# Designing a minibinder against a DUF2521 family protein

The target is a DUF2521 family protein from Bacillaceae.

Target sequence: MGVIFTFKEKRRQKQMIFEKRALRELSLESLRASISRFLKEQPIKNRSIESIMEDYFLESAIESYLLGARYSKFSYYGEQVDAIRNRSLEEEKHLVNHLYHYFYFAGGLEDAANKQEVIYEKCKGFVETWWREGFHKGERRYKLRLIR

Starting binder sequence: MSEEEKMKKAVKKVEEAFEKVKKALEIGNYEDPLRNFFKKVKDVLDKFDVDKFPDHFEEIRKIAKKLVKELDKHEK

Modelled complex:
């Protein structure tokens, strides 16, 4: 690819490279352990559906991780993590709602209102956990480049 | 095409995927149709806001409950 890349194409390529590097630091063992803990607390009766949900949780964790990694650049500009999280709030909300509704409606969960709130909060915690992990990895990469 | 018409078509695709799972259960090889069903549900969640289409998402929930019941019957 030559010098004819547009500004948007250059930005997209840089983002892809950053995401690939962040993914190399992702511990699949830790991720699968996190999924296993969630499913032990909120079990799915059918084993085929459980397997499908495990795959979906893996996708959701990776997306959450990459989101956090993308927003880690604002730590370079001096912002605190909680302020940076506010910048990604709508994207995080989408991930939480997507995970919750996929798990709730597709997984055959009970309709009890108090259980729905618990499950939603667990989905929110799951997304936040992996967002923060991705943020940490991205932040560490920036610090290493600055230190040399 | 209106966003509601797009949503109705998406729900129909979920219904069609459910019927394919039911048919595959009779044959005994239903893993691929089951994964496709959940893929169609994911496609709807990717494209549409639950808060804007609560009745249509309730239809999807009812279809998913029927699917779970069909799987439970098959395993008895």
């Amino acid at each position: 690819m030559g010098v004819i890349f547009t500004f948007k194409e250059k930005r997209r390529q840089k983002q892809m490279i950053f995401e690939k590097r962040a993914l190399r630091e992702l511990s699949l063992e830790s991720l699968r352990a996190s999924i296993s803990r969630f499913l032990k607390e909120q079990p799915i009766k059918n084993r085929s559906i459980e397997s499908i949900m495990e795959d979906y949780f893996l996708e959701s964790a990776i997306e959450s991780y990459l989101l956090g990694a993308r927003y880690s650049k604002f730590s370079y500009y001096g912002e605190q993590v909680d302020a940076i999280r506010n910048r990604s709030l709508e994207e995080e909300k989408h991930l939480v709602n997507h995970l919750y509704h996929y798990f709730y409606f597709a997984g055959g969960l009970e309709d009890a209102a108090n259980k729905q709130e618990v499950i939603y909060e667990k989905c929110k915690g799951f997304v936040e956990t992996w967002w923060r992990e991705g943020f940490h990895k991205g932040e560490r990469r920036y610090k290493l480049r600055l230190i040399r | 095409m209106s966003e509601e018409e797009k949503m109705k078509k998406a729900v129909k695709k979920v219904e069609e995927a459910f019927e394919k799972v039911k048919k595959a259960l009779e044959i005994g090889n239903y893993e691929d149709p089951l994964r496709n069903f959940f893929k169609k549900v994911k496609d709807v969640l990717d494209k549409f806001d639950v808060d804007k289409f609560p009745d249509h998402f309730e239809e999807i929930r009812k279809i998913a409950k029927k699917l779970v019941k069909e799987l439970d019957k098959h395993e008895k």

All structures and binding outcomes described here are computational estimates, and none has been measured.

## The binder's second helix and its surroundings

Introduced into the binder in round 1, Arg35Ile/Phe38Val/Glu75Arg gives a predicted affinity that is severely compromised. In the starting design, Arg35 forms a salt bridge with target Asp55, Phe38 lies against target Ile49, Ile52, Tyr102 and Ala106, and Glu75 hydrogen-bonds to target Asn46. The variant has no reliable binding pose. Losing a charge pair and an aromatic ring together is a plausible cause, but the effects cannot be separated.

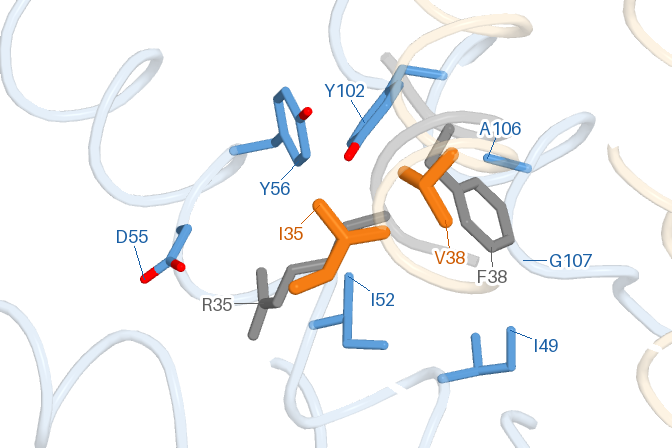
Phe38Val and Arg35Ile near target Ile49, Ile52, Asp55 and Tyr102, with old side chains gray, new ones orange and target residues blue. These views use one predicted model apiece and draw its polar contacts as dashes; some don't hold up in repeat predictions, and the text doesn't count them.

Round 2 tests Val50Ile, and predicted affinity is maintained. This binder loop residue rests on target His101 in either form, so the extra carbon appears to add little. Valine stays.

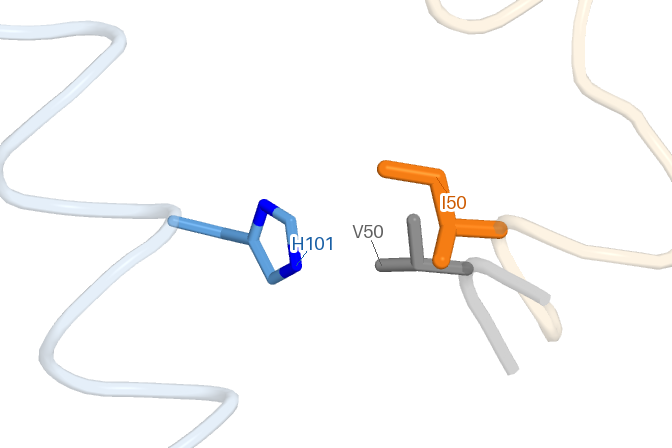
Val50Ile beside target His101.

In round 3, the Leu34His/Arg35Ile/Arg61Ala variant is predicted to be greatly impaired in binding. Binder Leu34 ordinarily covers target Ser48 and Ile52, while Arg61, in the third helix, lies along target Tyr104 and Phe105. Both surfaces are altered, the Arg35 salt bridge is again removed, and no dependable complex emerges. Both triple variants lack Arg35, which hints at its importance without isolating it.

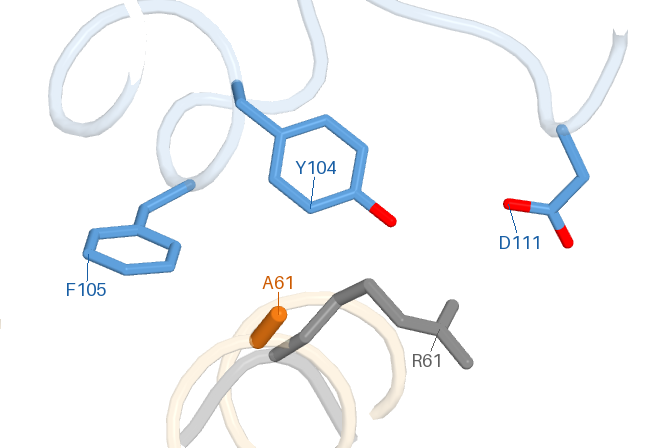
Arg61Ala near target Tyr104, Phe105 and Asp111.

Introduced in round 4, Glu59Lys leaves predicted affinity about the same. Neither side chain at this position of the binder's third helix touches the target consistently, which probably explains why a charge reversal matters so little. The starting sequence remains the best design so far.

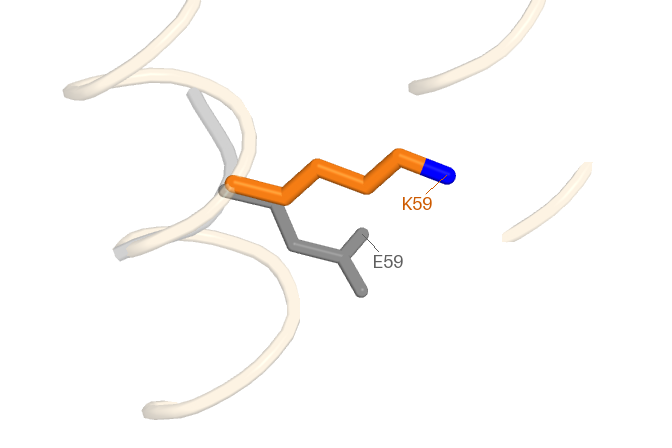
Binder mutation Glu59Lys, with no target residue close enough to be drawn.

## Around target His98 and the flanking contacts

Round 5 tests Asp46Lys, and predicted affinity improves. Asp46, in the binder's second helix, hydrogen-bonds to target His98 but places a negative charge near target Glu59 and Glu63. Lysine forms salt bridges with both glutamates while still leaning on His98, so the gain likely comes from matching this acidic patch. Nearby, binder Phe38 gains a hydrogen bond involving the backbone with target Tyr102, and binder Leu45 loses its packing on His98. Lys46 is carried forward.

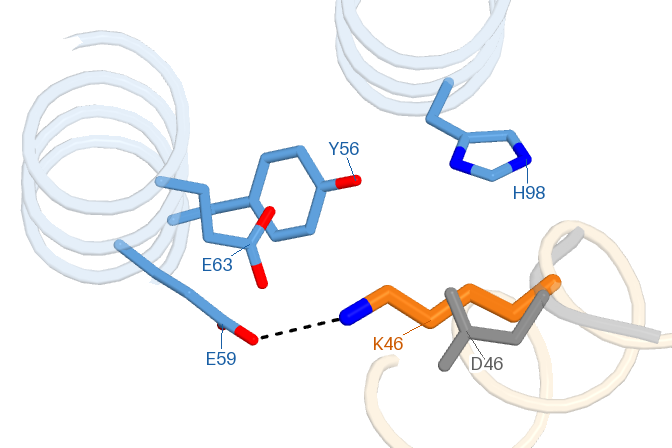
Asp46Lys among target Tyr56, Glu59, Glu63 and His98.

In round 6, modelled binding of the Val41Ile/Glu75Gln/Lys76Gln variant is essentially unchanged. Binder Ile41 reaches target Tyr102 as well as the Phe105 that valine already touches. Gln75 keeps the hydrogen bond to target Asn46, and binder residue 76 makes no lasting contact in either form. The added packing brings no evident benefit, and the set is not kept.

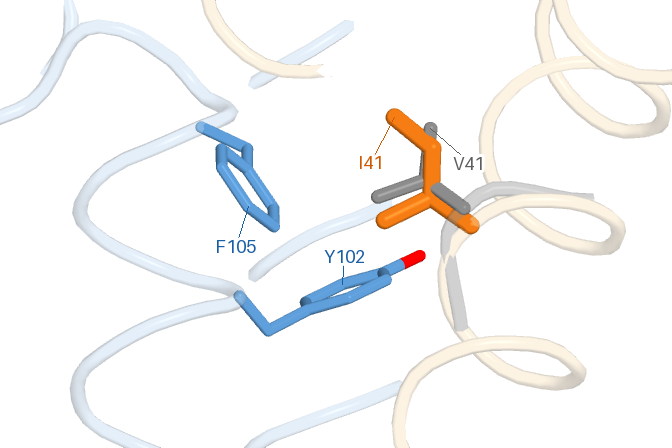
Val41Ile next to target Tyr102 and Phe105.

Introduced in round 7, Phe38Leu/Lys46Asp/Pro54Lys gives a lower predicted affinity than the best design so far. Leu38 retains target Ile52 and Ala106 but loses Ile49 and Tyr102, and Asp46 trades two salt bridges for its former hydrogen bond to target His98. Binder residue 54 stays clear of the target. Round 5 suggests that the reversion at 46 is costly, and the smaller side chain at 38 may add to the loss.

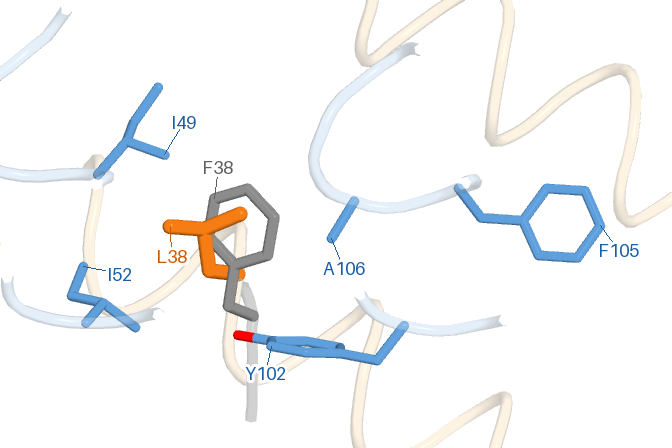
Phe38Leu among target Ile49, Ile52, Tyr102, Phe105 and Ala106.

Round 8 tests Glu75Gln alone, and predicted affinity holds steady. The glutamine, late in the binder's third helix, now only grazes target Asn46. The original hydrogen bond therefore seems to contribute little, although Glu75 is retained.

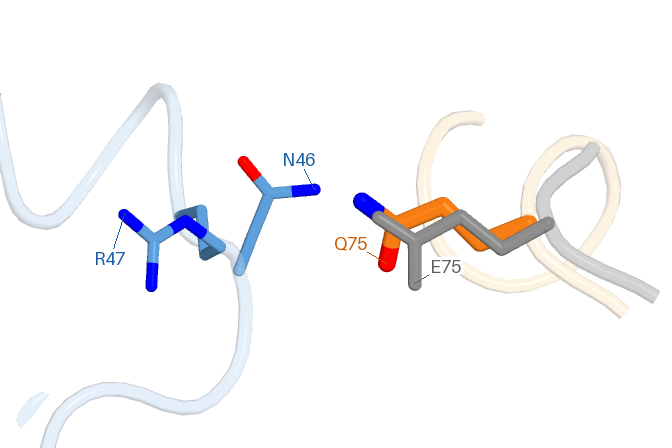
Glu75Gln near target Asn46 and Arg47.

In round 9, the Arg61Phe variant is expected to bind about as well as the best design so far. The new ring covers the same target residues, Tyr104 and Phe105. Arginine's long chain and flat guanidinium group can also lie against aromatic rings, which may make the two interchangeable here. Arg61 stays.

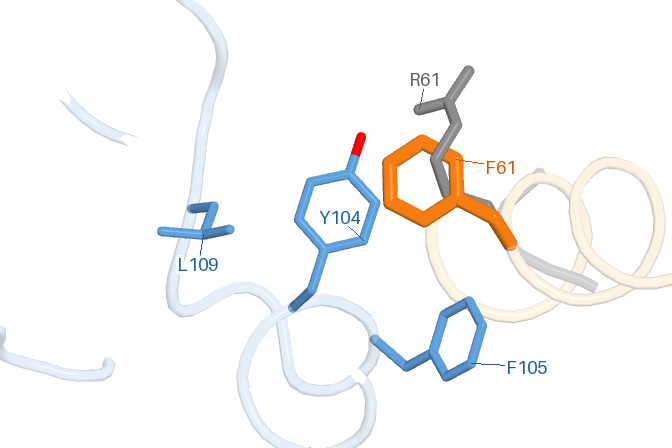
Arg61Phe beside target Tyr104, Phe105 and Leu109.

Introduced in round 10, Lys46Leu/Leu71Phe/Asp72Glu compromises predicted affinity. Leu46 cannot pair with target Glu59 and Glu63 and scarcely reaches His98. In the binder's third helix, residue 71 shifts from target Ile49 to Asn46, and residue 72 loses a salt bridge with target Lys45. New contacts elsewhere, including one between binder Lys65 and target Asp111, apparently do not compensate.

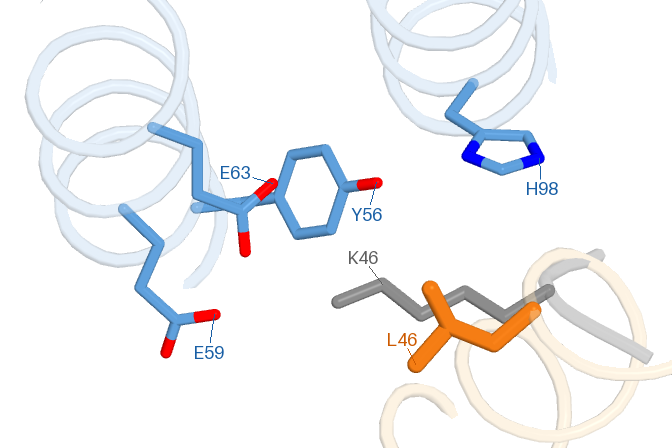
Lys46Leu facing target Tyr56, Glu59, Glu63 and His98.

## Charged side chains of the second helix

Round 11 tests Arg35Phe/Lys42Asn/Leu45Gln, and predicted affinity worsens sharply. In the best design so far, Arg35 pairs with target Asp55, Lys42 pairs with target Glu59 while lying across Tyr56 and Tyr102, and Leu45 meets target His101, Tyr102 and Phe105. The mutations remove two positive charges and make a hydrophobic side chain polar. The variant cannot be placed on the target with confidence, and any of the three could be responsible.

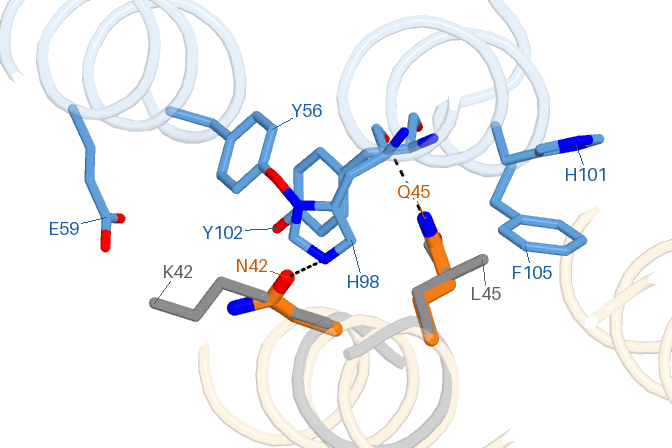
Leu45Gln and Lys42Asn near target Tyr56, Glu59, His101, Tyr102 and Phe105.

In round 12, computed binding of the Lys42Gln/Ala64Met/Leu71Phe variant is severely impaired. Glutamine lacks the charge that pairs binder Lys42 with target Glu59. Methionine adds bulk where binder Ala64 just brushes target Phe105, and phenylalanine enlarges the side chain facing target Ile49. Lost attraction or crowding could each contribute, but the modelled pose is too uncertain to tell.

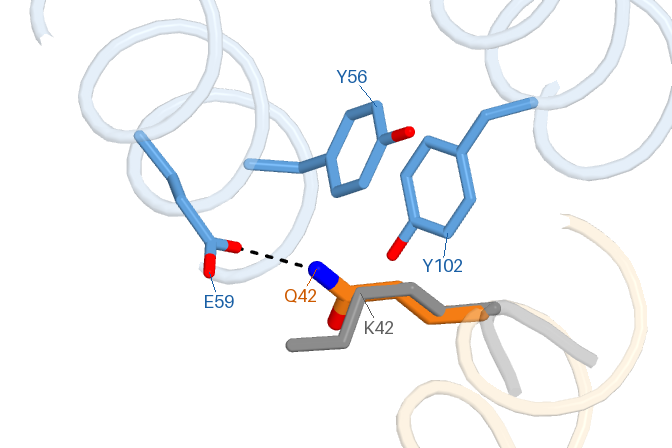
Lys42Gln near target Tyr56, Glu59 and Tyr102.

Introduced in round 13, Lys46Arg gives a predicted affinity that is conserved. Arginine keeps both salt bridges, to target Glu59 and Glu63, while giving up the packing on His98. This suggests that a long, positive side chain is what counts at this position. Lysine is retained.

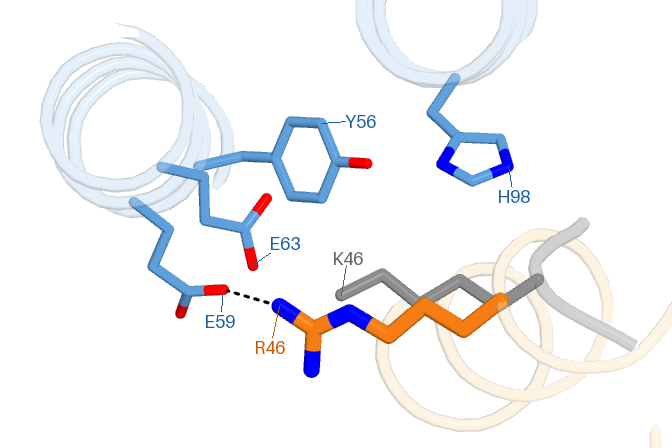
Lys46Arg beside target Tyr56, Glu59, Glu63 and His98.

## The hydrophobic patch around target Phe105

Round 14 tests Phe38Tyr/Val41Ala/Leu67Val, and predicted affinity improves. Tyr38 keeps every contact of the phenylalanine, adds packing on target Phe105, and hydrogen-bonds to that residue's backbone. Binder Ala41 still touches Phe105, while binder Val67 gives up a marginal contact with target Ile49. The tyrosine hydroxyl is an attractive explanation, though the two smaller side chains may also help the fit. All three mutations are carried forward.

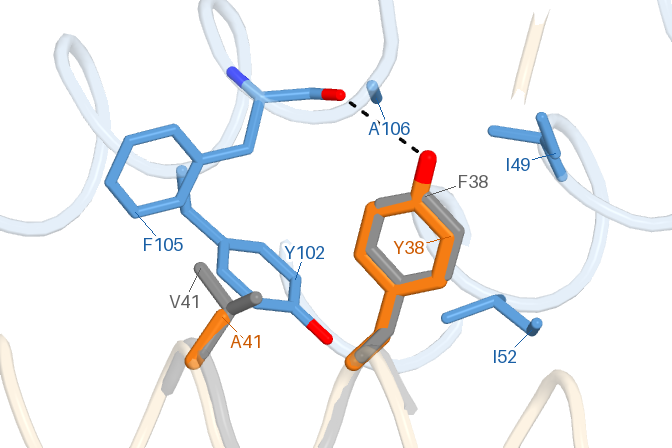
Phe38Tyr and Val41Ala against target Ile49, Ile52, Tyr102, Phe105 and Ala106.

In round 15, the Ala64Thr variant is predicted to bind less well. Both side chains sit against target Phe105, so the contacts alone do not explain the loss. A branched, polar residue may fit poorly between the binder's third helix and this ring. Alanine stays.

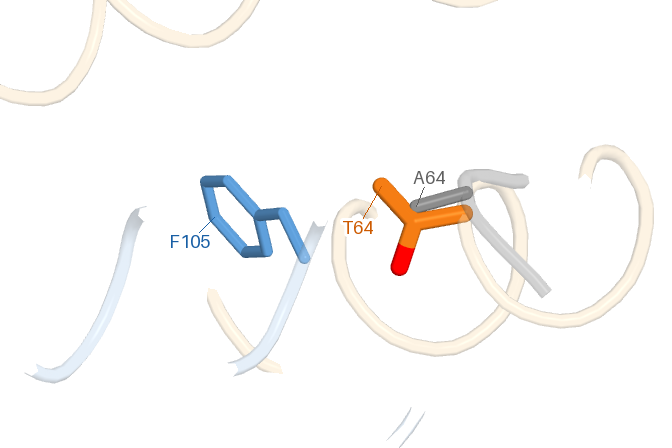
Ala64Thr against target Phe105.

Introduced in round 16, Tyr38Leu/Leu45Val/Lys65Asn gives a much lower predicted affinity. Leu38 touches target Ile49, Ile52 and Met53 but loses Tyr102, Phe105, Ala106 and both hydrogen bonds. Val45 keeps the leucine's packing partners and adds target His98, though a hydrogen bond to that residue disappears. Asn65 loses the salt bridge with target Asp111. Position 38 changes most, but this round cannot apportion the effect.

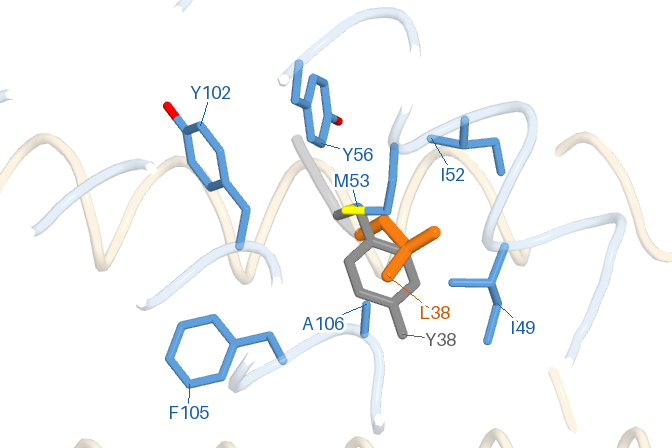
Tyr38Leu among target Ile49, Ile52, Met53, Tyr102, Phe105 and Ala106.

Round 17 tests Leu45Val/Lys62Glu/Lys65Arg, and predicted affinity improves. Val45 again nestles among target His98, His101, Tyr102 and Phe105. Neither Glu62 nor Arg65 contacts the target consistently, so the Asp111 salt bridge appears dispensable. Meanwhile, binder Tyr38 exchanges its contacts with target Tyr102 for Met53 and Tyr56. The shorter valine may let the helix settle differently, although its effect is not isolated. This variant becomes the best design so far.

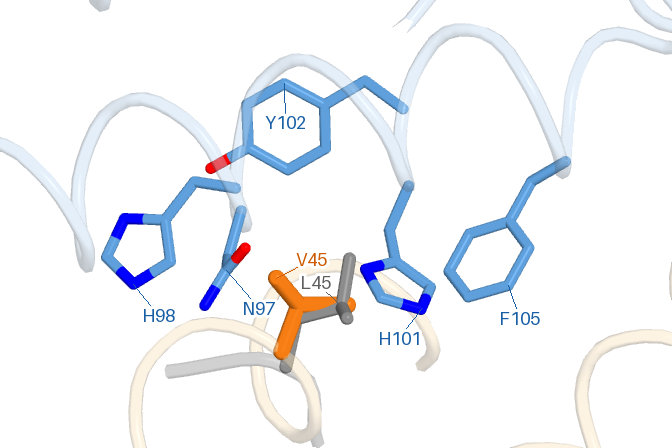
Leu45Val among target Asn97, His98, His101, Tyr102 and Phe105.

In round 18, Ala64Thr is tried on this new background, and modelled binding is greatly impaired. Threonine gains a hydrogen bond to the backbone of target Phe105, but binder Tyr38 shifts away from target Met53 and Tyr56 and back to Tyr102. Together with round 15, this suggests that extra bulk at 64 disturbs the fit, even when it supplies a hydrogen bond.

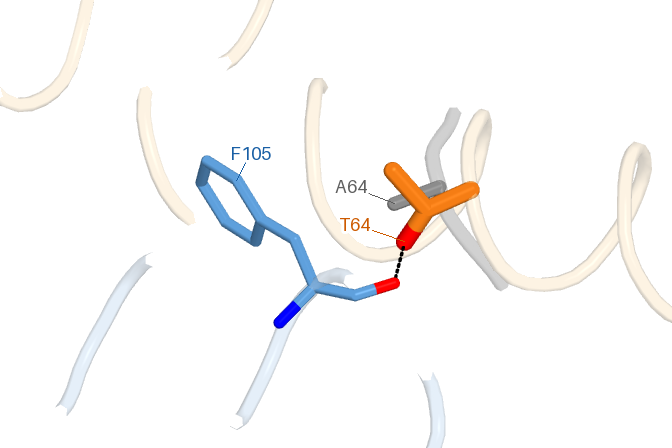
Ala64Thr beside target Phe105.

Introduced alone in round 19, Tyr38Leu severely compromises predicted affinity. Leucine keeps target Ile49 and Ile52 and picks up Tyr102, but loses Met53, Tyr56, Phe105 and Ala106, along with the hydrogen bond to the Phe105 backbone. Binder Lys39 also loses its hydrogen bond to Tyr56. Leucine seems too small to span this site, consistent with rounds 7 and 16, and Tyr38 stays.

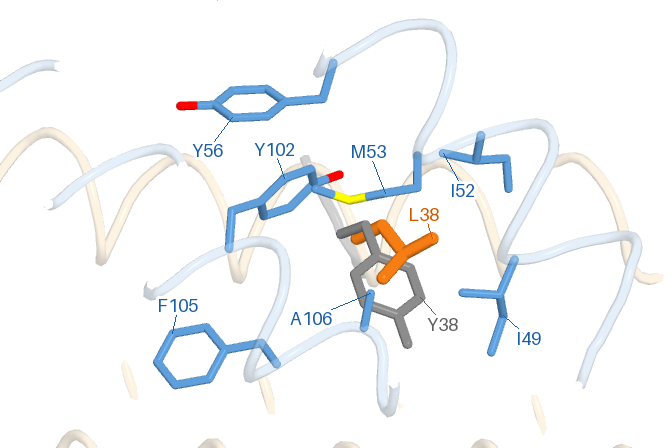
Tyr38Leu facing target Ile49, Ile52, Met53, Tyr56, Tyr102, Phe105 and Ala106.

## The interface as a whole

The best design overall comes from round 17 and carries Phe38Tyr/Val41Ala/Leu45Val/Asp46Lys/Lys62Glu/Lys65Arg/Leu67Val. Its interface is modelled with confidence, and it is predicted to bind far better than the starting design.

Final binder sequence: MSEEEKMKKAVKKVEEAFEKVKKALEIGNYEDPLRNFYKKAKDVVKKFDVDKFPDHFEEIREIARKVVKELDKHEK

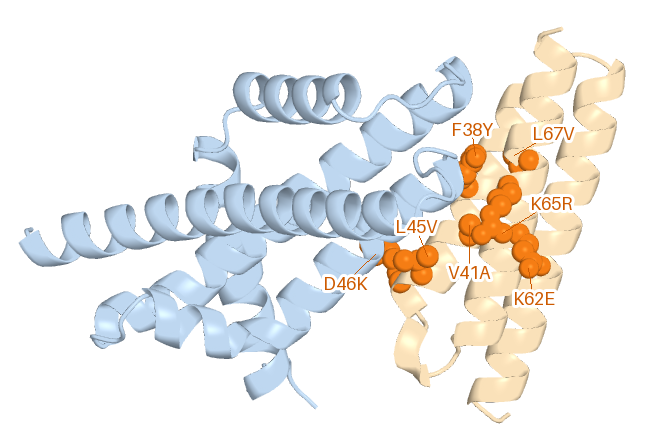
The final complex, with the target pale blue, the binder pale orange and side chains that differ from the start shown as orange spheres.

The predictions favor a binder whose second helix carries most of the interface. Position 38 calls for an aromatic ring, with tyrosine spanning target Ile49, Ile52, Met53, Tyr56, Phe105 and Ala106 and hydrogen-bonding to the Phe105 backbone. Around it, binder Leu34 covers target Ile52, while the compact Ala41 and Val45 meet target Phe105.

Beside this core, the target's acidic residues favor positive partners. Lysine or arginine at binder position 46 reaches target Glu59 and Glu63. Binder Arg35 and Lys42 pair with target Asp55 and Glu59 and appear worth keeping, although they were only changed alongside other residues.

In the binder's third helix, the predictions favor alanine at 64 against target Phe105 and accept arginine or phenylalanine at 61. Binder positions 50, 59 and 75 tolerate the single substitutions tried. The changes to avoid are leucine at 38, threonine at 64, and the loss of positive charge facing the target's acidic residues.